Designing a minibinder against a RelE family toxin

The target is a type II toxin-antitoxin system RelE family toxin from Peptostreptococcaceae.

Target sequence, which may be one domain of the protein: MTERPGEKTSTKCEVELTKYAIEDLENLPDEILDEVETYLDKLEDNMYLGLPLYNRKDYKLKGCRKIYIGDRTYRIVYQVIQEKVYVTEIGEVQEEVANIARVVSIGLRENKIAYKNAHERIAASKVDEADNKDE

Starting binder sequence: NLREFYRAFLSLMTDEEFENYDFYLVRRREGNKRIYELSMRDKNGKSTYERSRIVFESLEEAVEEVLRLR

This is the structural model for those sequences.
Amino acid sequence: MTERPGEKTSTKCEVELTKYAIEDLENLPDEILDEVETYLDKLEDNMYLGLPLYNRKDYKLKGCRKIYIGDRTYRIVYQVIQEKVYVTEIGEVQEEVANIARVVSIGLRENKIAYKNAHERIAASKVDEADNKDE
Amino acid sequence: NLREFYRAFLSLMTDEEFENYDFYLVRRREGNKRIYELSMRDKNGKSTYERSRIVFESLEEAVEEVLRLR
Repeated sequence: MTERPGEKTSTKCEVELTKYAIEDLENLPDEILDEVETYLDKLEDNMYLGLPLYNRKDYKLKGCRKIYIGDRTYRIVYQVIQEKVYVTEIGEVQEEVANIARVVSIGLRENKIAYKNAHERIAASKVDEADNKDE
Repeated sequence: NLREFYRAFLSLMTDEEFENYDFYLVRRREGNKRIYELSMRDKNGKSTYERSRIVFESLEEAVEEVLRLR
């Protein structure tokens, strides 16, 4: 196995759906649900598929991205999480990166519903606040 | 169908577990297989991390396995 640091070419990730995102799926029309599945497959191959989101007065979503679905009627909101992990091989520690796209909200675009839900759900989790950067 | 899968997956958690744990459905590929995995964490912010693994190669198989686990 080559150990070269070629992480720039890897955009593959694990896709995680939070319990809230799974509940959101129950409320979607069948055709929208099928579209979500398609985009989750694409997201596994490219964690930067969505457009970036930012902190706003009403919601703090820096580090999250959005994908429009259903002819732009709905949004998928997900966090991009890259965690450095240390793997011991032959008595030496090597640094690797775990790429995760964590879907936190799937909802109507109308009235920023998906964004506000994502903000509240991330704040409630506390285990996985967006980043370790205090900037 | 997809709706049955997600509904069955939610049914793996009791109401108490749903309220008290953060859990995730993890999706990834290993070769030509799609893997679905339940991951659960304590909501108190502790580094407690627990994973239960349910591995499937198709949606129909996933539904059957989830129902078997009830």

The structures here are computed rather than measured, so every effect on binding should be read as a prediction.

1. The first mutant combines E19M in the binder's second helix with D42A in its second strand, and computed binding goes down. Position 19 only grazes target K19 with either side chain, and position 42 has no lasting contact. The losses appear in the first helix, where binder R3 gives up its hydrogen bond to the backbone of target E26 and binder Y6 lets go of target L33 and E37. Local contacts do not explain these distant changes. The starting design remains the incumbent, the best so far and the parent of the next mutant.

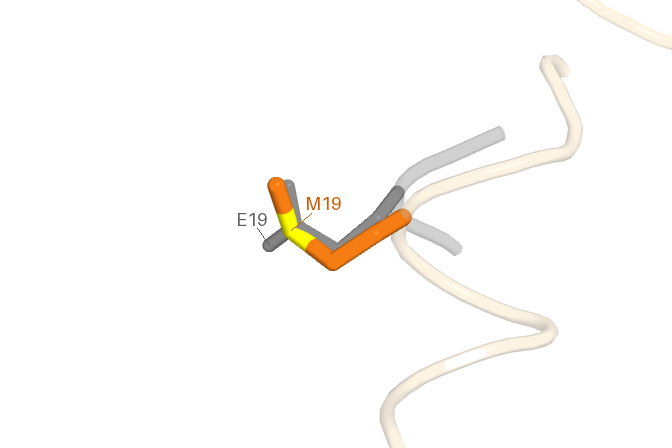
Close-up of E19M with the old side chain gray and the new one orange; target residues, blue in the close-ups, are too distant to be drawn here. In every panel, a dashed line is a polar contact in that particular model; the discussion ignores those that don't recur across predictions.

2. E19L, R27F, D42T and K43Q together lower computed binding. Binder R27, in the first strand, forms salt bridges with target E37, D41 and E44. Phenylalanine keeps the backbone hydrogen bond to target V15 and the packing against L17 and L40, but has no charge to offer the acids, a likely cost. Binder L19 gains a backbone hydrogen bond to target K19, loop residue Q43 removes a positive charge near that lysine, and T42 stays off the interface. Binder R3 and Y6 suffer the same losses as before.

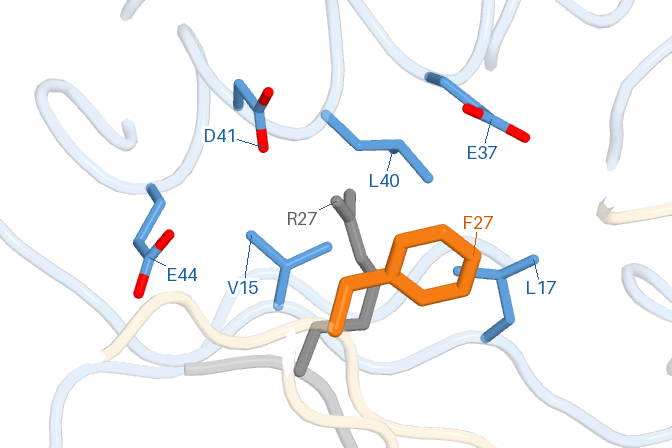
R27F with target V15, L17, E37, L40, D41 and E44.

3. With R27I, R28N and D42V, computed binding goes down, and the complex cannot be modeled reliably. In the incumbent, binder R28 pairs with target E14, while position 42 contacts nothing consistently. Neither isoleucine nor asparagine can form a salt bridge, so the loss of neighboring positive charges from the first strand is a plausible cause.

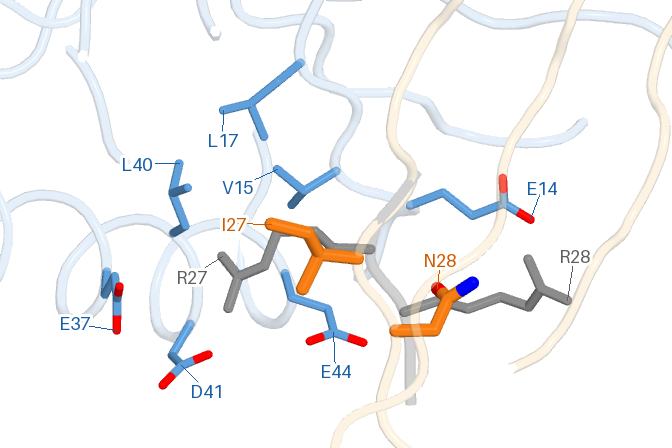
R27I and R28N with target E14, V15, L17, E37, L40, D41 and E44.

4. Computed binding goes up for the mutant carrying L2K and I54V. Binder L2, just ahead of the first helix, lies against target L33 and E37. Lysine preserves that packing, as its long hydrocarbon stem allows, and adds a salt bridge to target D34. Binder Y6 and L25 also come to rest on target L17 as R27 leaves it. Position 54, in the third strand, is off the interface, so the lysine is the likelier contributor, although it is not tested alone. This mutant becomes the incumbent.

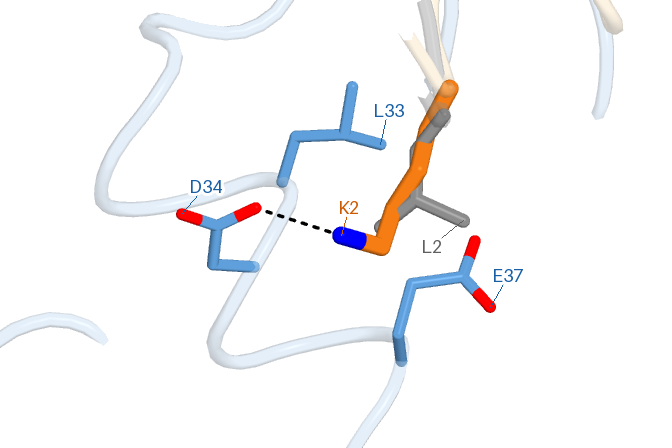
L2K with target L33, D34 and E37.

5. R29M, K43E and N44F leave computed binding about level. In the incumbent, binder R29 reaches from the first strand to form salt bridges with target E44 and D45, whereas methionine merely brushes E44. Loop positions 43 and 44 have no stable contact before or after. The charge at 29 therefore seems dispensable in this combination. The incumbent stays.

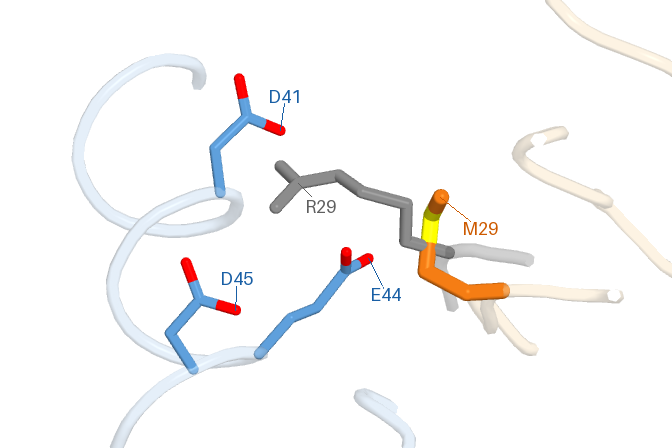
R29M with target D41, E44 and D45.

6. The substitutions Y21F, Y24L and G45S bring computed binding down. In the binder's first strand, Y21 makes a backbone hydrogen bond to target K19 that F21 does not. Binder Y24 covers target E16, T18 and R102, while the smaller leucine here reaches only T18. Loop position 45 stays clear of the target. Binder K2, Y6 and F18 also lose some packing, so the decline cannot be assigned to one substitution.

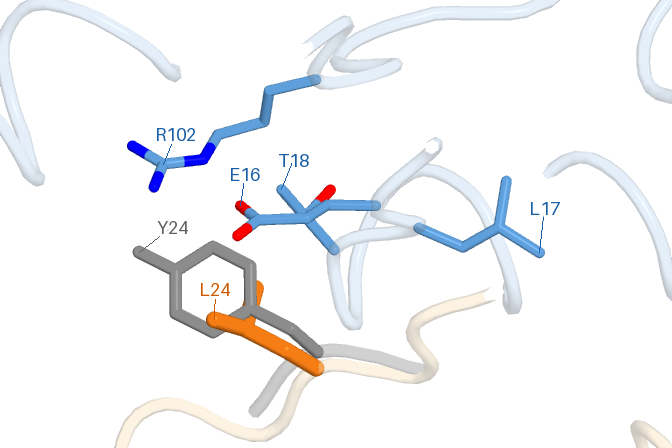
Y24L with target E16, L17, T18 and R102.

7. When R3Y, R27L and R29K are combined, computed binding falls. From the first helix, binder R3 hydrogen-bonds to the backbone of target E26 and L28 and pairs with D30; tyrosine keeps none of this. Binder L27 retains the backbone bond and packing at target V15 and L40 but loses the salt bridges, and K29 only skims target E44. The binder shifts, bringing its Y36 and L59 against target E37. These new contacts apparently cannot replace arginines matched to an acidic surface.

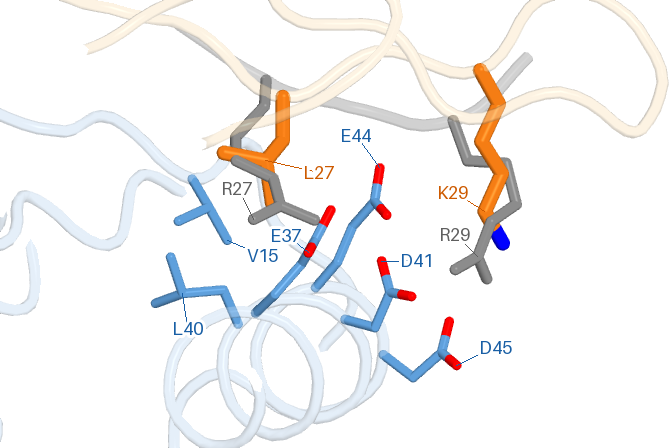
R27L and R29K with target V15, E37, L40, D41, E44 and D45.

8. L25N with R28E sends computed binding sharply down, and no dependable placement of the binder emerges. In the incumbent's first strand, L25 pairs its backbone with target L17 and packs against L17 and I22. Asparagine would put a polar amide on that hydrophobic patch, while glutamate at 28 would face target E14 with a like charge. Either could be damaging.

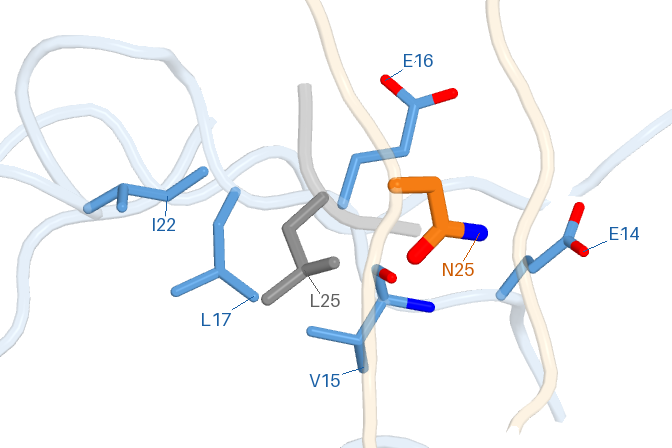
L25N with target E14, V15, E16, L17 and I22.

9. A large drop in computed binding follows Y24E, L25I and R27N, all in the first strand. The modeled complex is too uncertain for new contacts to be read. Glutamate at 24 would lie near target E16, isoleucine would reshape the side chain that fits against target L17 and I22, and asparagine at 27 would remove the charge facing the target's acidic helix. Their separate effects are unresolved.

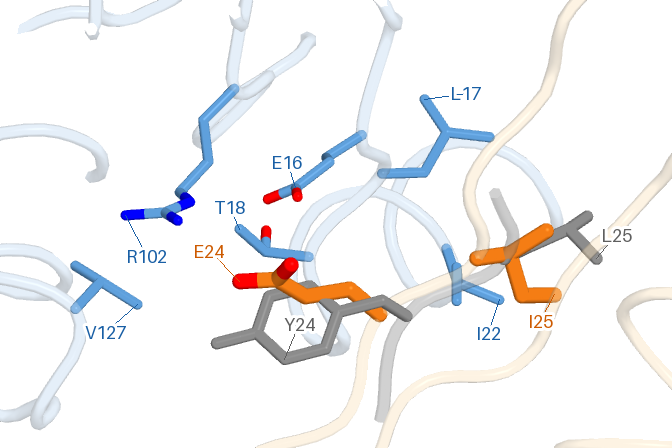
Y24E and L25I with target E16, L17, T18, I22, R102 and V127.

10. Pairing Y24L with N32G leaves computed binding essentially unchanged. This time binder L24 covers target E16, T18 and R102 just as tyrosine does, and loop position 32 is out of contact. The site seems not to need an aromatic ring or a hydroxyl, which suggests that the decline in mutant 6 depends on the accompanying substitutions. The incumbent is retained.

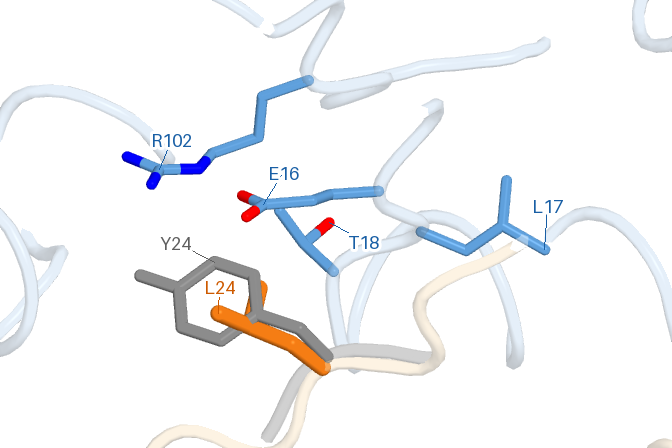
Y24L with target E16, L17, T18 and R102.

11. For Y6F, F18Y, E19K and R29Q, computed binding goes down. Binder Y6, in the first helix, lies across target L17, I22, L25, L33 and E37 and hydrogen-bonds to E37. Phenylalanine lacks the hydroxyl and packs only on target I22 and L25, suggesting that the bond helps seat the ring. In the second helix, binder Y18 adds a hydrogen bond to target E23, and position 19 remains marginal. Binder Q29 loses its salt bridges, but a similar loss is tolerated in mutant 5, leaving Y6F the stronger suspect.

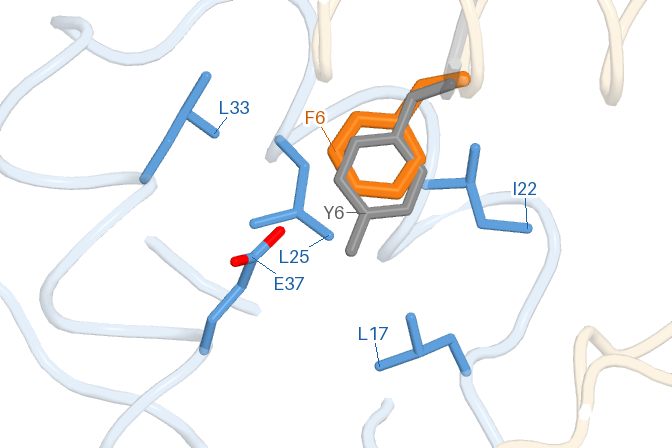
Y6F with target L17, I22, L25, L33 and E37.

12. R27N and R28L cut computed binding steeply. Binder N27 keeps only the backbone hydrogen bond to target V15, losing both the side-chain packing and the salt bridges to target E37, D41 and E44. Binder L28 still rests on target E14 but cannot pair with its charge. The strands remain joined, so backbone pairing appears insufficient without suitable side chains.

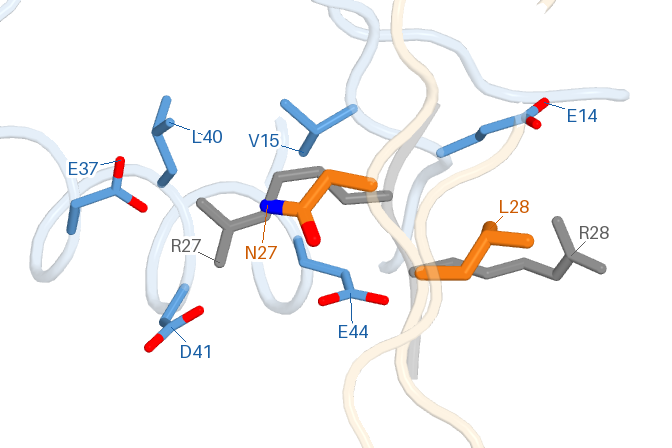
R27N and R28L with target E14, V15, E37, L40, D41 and E44.

13. Computed binding holds roughly steady with R3K, E19G and F23L. Unlike the earlier tyrosine, binder K3 preserves the hydrogen bonds to the backbone of target E26 and L28 and the salt bridge to D30, so a long cation may be what this site needs. Binder G19 drops a marginal contact. In the first strand, L23 loses the backbone bond and packing that F23 has with target K19, while binder M13 moves against target K19 and I22, perhaps compensating. These substitutions are not kept.

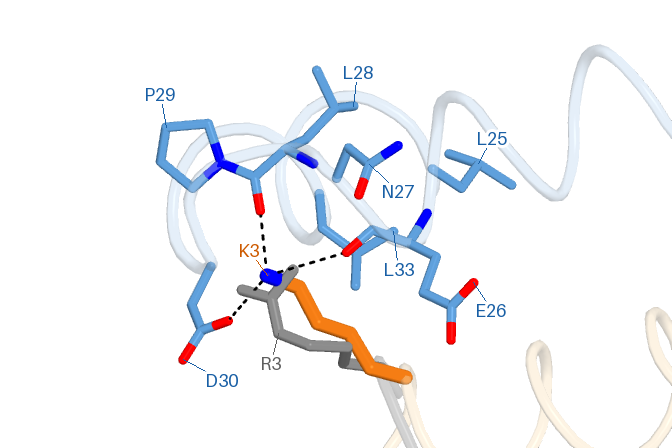
R3K with target L25, E26, N27, L28, P29, D30 and L33.

14. The mutant with F9V, Y24L, N44L and S52I raises computed binding. In the first helix, the smaller V9 largely withdraws from target I22. Binder L24 keeps the tyrosine's contacts, and neither loop position 44 nor third-strand position 52 engages the target. Elsewhere, binder L10 gains packing on target E26, and binder R27 adds packing on target E44 and a hydrogen bond to the backbone of L40. The gain may reflect better overall seating, since the substituted residues add no contacts themselves. All four pass into the new incumbent.

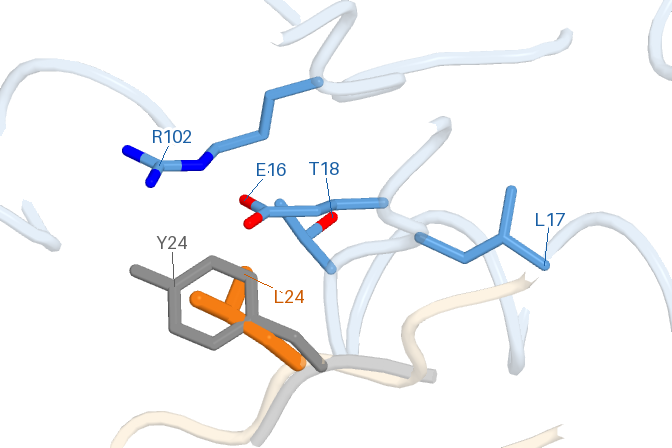
Y24L with target E16, L17, T18 and R102.

15. Under D22E, L24A, V26S and R27A, all in the first strand, computed binding goes far down. Binder E22 loses the aspartate's salt bridge to target K19, and A24 no longer reaches target T18 or R102. Binder S26 keeps the valine's packing on target E14 and E16 and adds a hydrogen bond to E14. At 27, only the backbone bond to target V15 survives. Stripping so much packing and charge from one strand probably outweighs the serine's new bond.

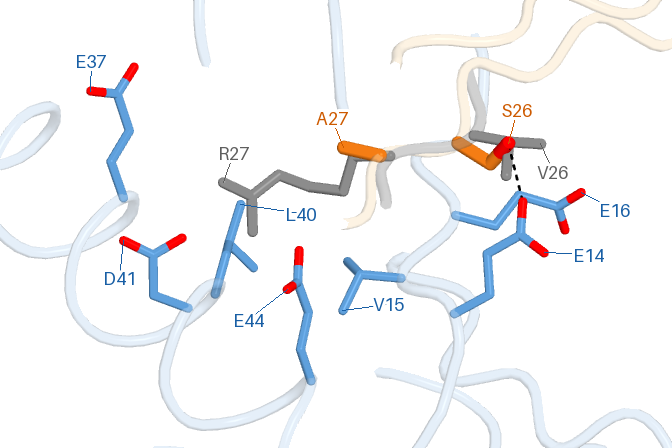
R27A and V26S with target E14, V15, E16, E37, L40, D41 and E44.

16. L12A, F23P and E37A move computed binding up. Binder positions 12, in the first helix, and 37, in the second strand, make no regular contact. Proline has no amide hydrogen to donate, and binder P23 gives up the backbone bond and packing with target K19, only grazing L17, T18 and K19. Farther away, binder N1 gains a hydrogen bond to target D30 and packing on L33, and binder R41 pairs with target E83. Proline may stiffen the strand, and removing a glutamate may suit the acidic target, but the contacts settle neither idea. This mutant is the new incumbent.

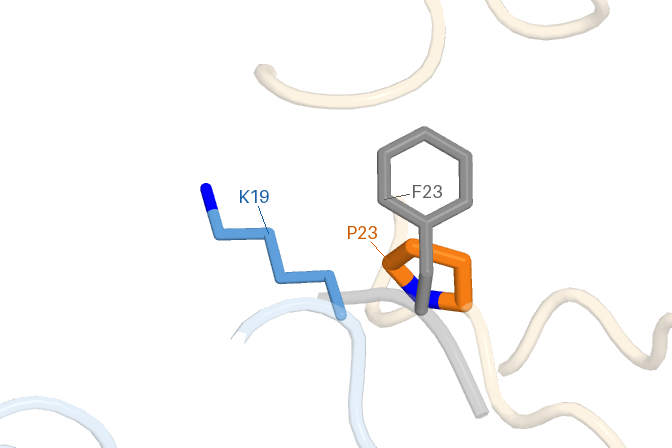
F23P with target K19.

17. Combining E17D, L24R, S58T and V63R lowers computed binding greatly. Binder R24 keeps the leucine's packing on target T18 and R102 and gains a salt bridge to E16, but it also places a positive charge beside target R102, where repulsion may offset the gain. The other sites, in the second helix, a loop and the third helix, stay off the interface and could act through the fold. Binder N1 also loses its hold on target D30 and L33.

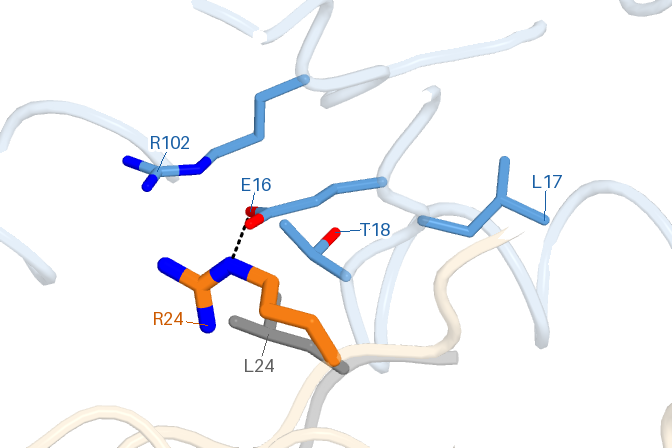
L24R with target E16, L17, T18 and R102.

18. R53W in the third strand and A62L in the third helix produce a steep fall in computed binding. Neither position has a persistent target contact before or after, so direct interactions offer no explanation. The bulkier side chains may disturb the binder's own packing. At the interface, binder N1 releases target D30 and L33, and binder K2 loses its salt bridge to target E37.

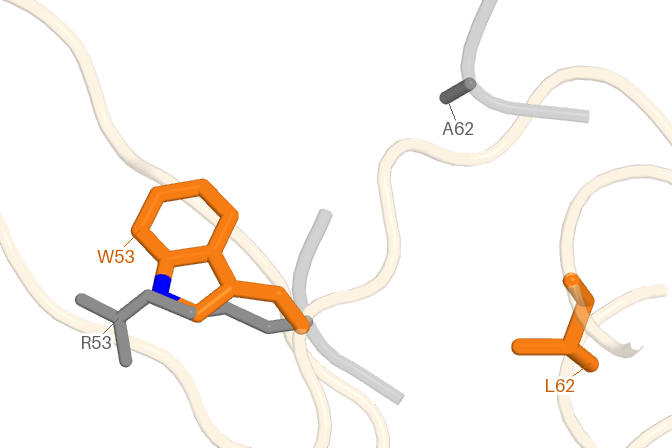
R53W and A62L, with the old binder laid onto the new pose and no target residue near enough to be drawn.

19. With L25A and R34E, computed binding goes down by a wide margin. Binder A25 keeps its backbone bond to target L17 and still touches I22, but is too short to pack on L17. From the second strand, binder R34 forms salt bridges with target D41 and E44, and glutamate abolishes them. Binder N1 and Y6 also leave target L33. Both the underfilled hydrophobic site and the reversed charge are plausible causes.

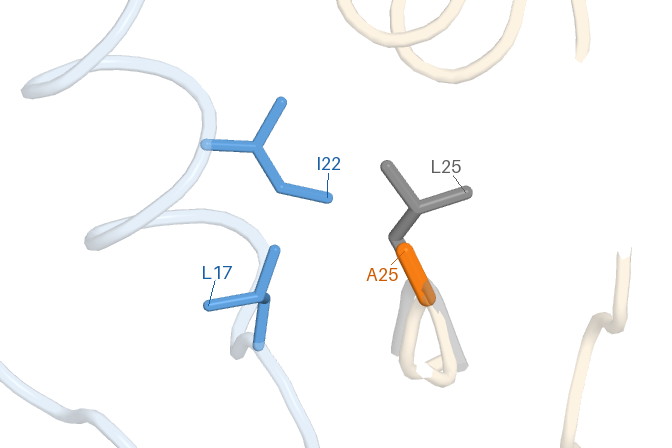
L25A with target L17 and I22.

The best design overall is mutant 16, which carries L2K, F9V, L12A, F23P, Y24L, E37A, N44L, S52I and I54V. Its computed binding is far above that of the start, and its interface is predicted with confidence.

Final binder sequence: NKREFYRAVLSAMTDEEFENYDPLLVRRREGNKRIYALSMRDKLGKSTYERIRVVFESLEEAVEEVLRLR

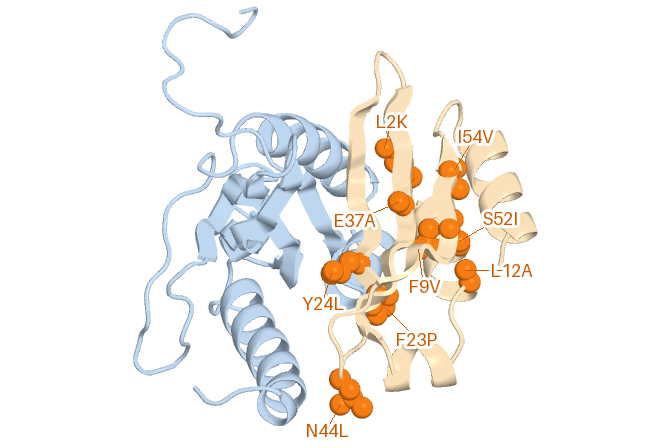
The whole final complex, with the target pale blue, the binder pale orange and the side chains that differ from the start shown as orange spheres.

The predictions favor a binder that pairs a strand with target V15 and L17, covers the neighboring hydrophobic patch and meets the surrounding acids with positive charge. Binder position 27 is best left as arginine, which packs on target V15 and L40 while reaching E37, D41 and E44; every mutant replacing it has lower computed binding, though each carries other substitutions too. Arginines at binder 28 and 34 complement target E14 and the D41 and E44 pair. Binder 25 favors leucine against target L17 and I22, and binder 24 accepts leucine or tyrosine over target T18 and R102.

In and just before the binder's first helix, the models favor tyrosine at 6, with its ring on the hydrophobic patch and its hydroxyl at target E37, along with lysine at 2 and arginine or lysine at 3. Binder positions 9, 23 and 29 appear more forgiving. The predictions argue against neutralizing or reversing the charges at binder 3, 27, 28 and 34, putting small or polar residues at 25, or placing a charge at 24 between target E16 and R102. They also advise caution with added bulk at 53 and 62, even though these binder positions lie outside the interface.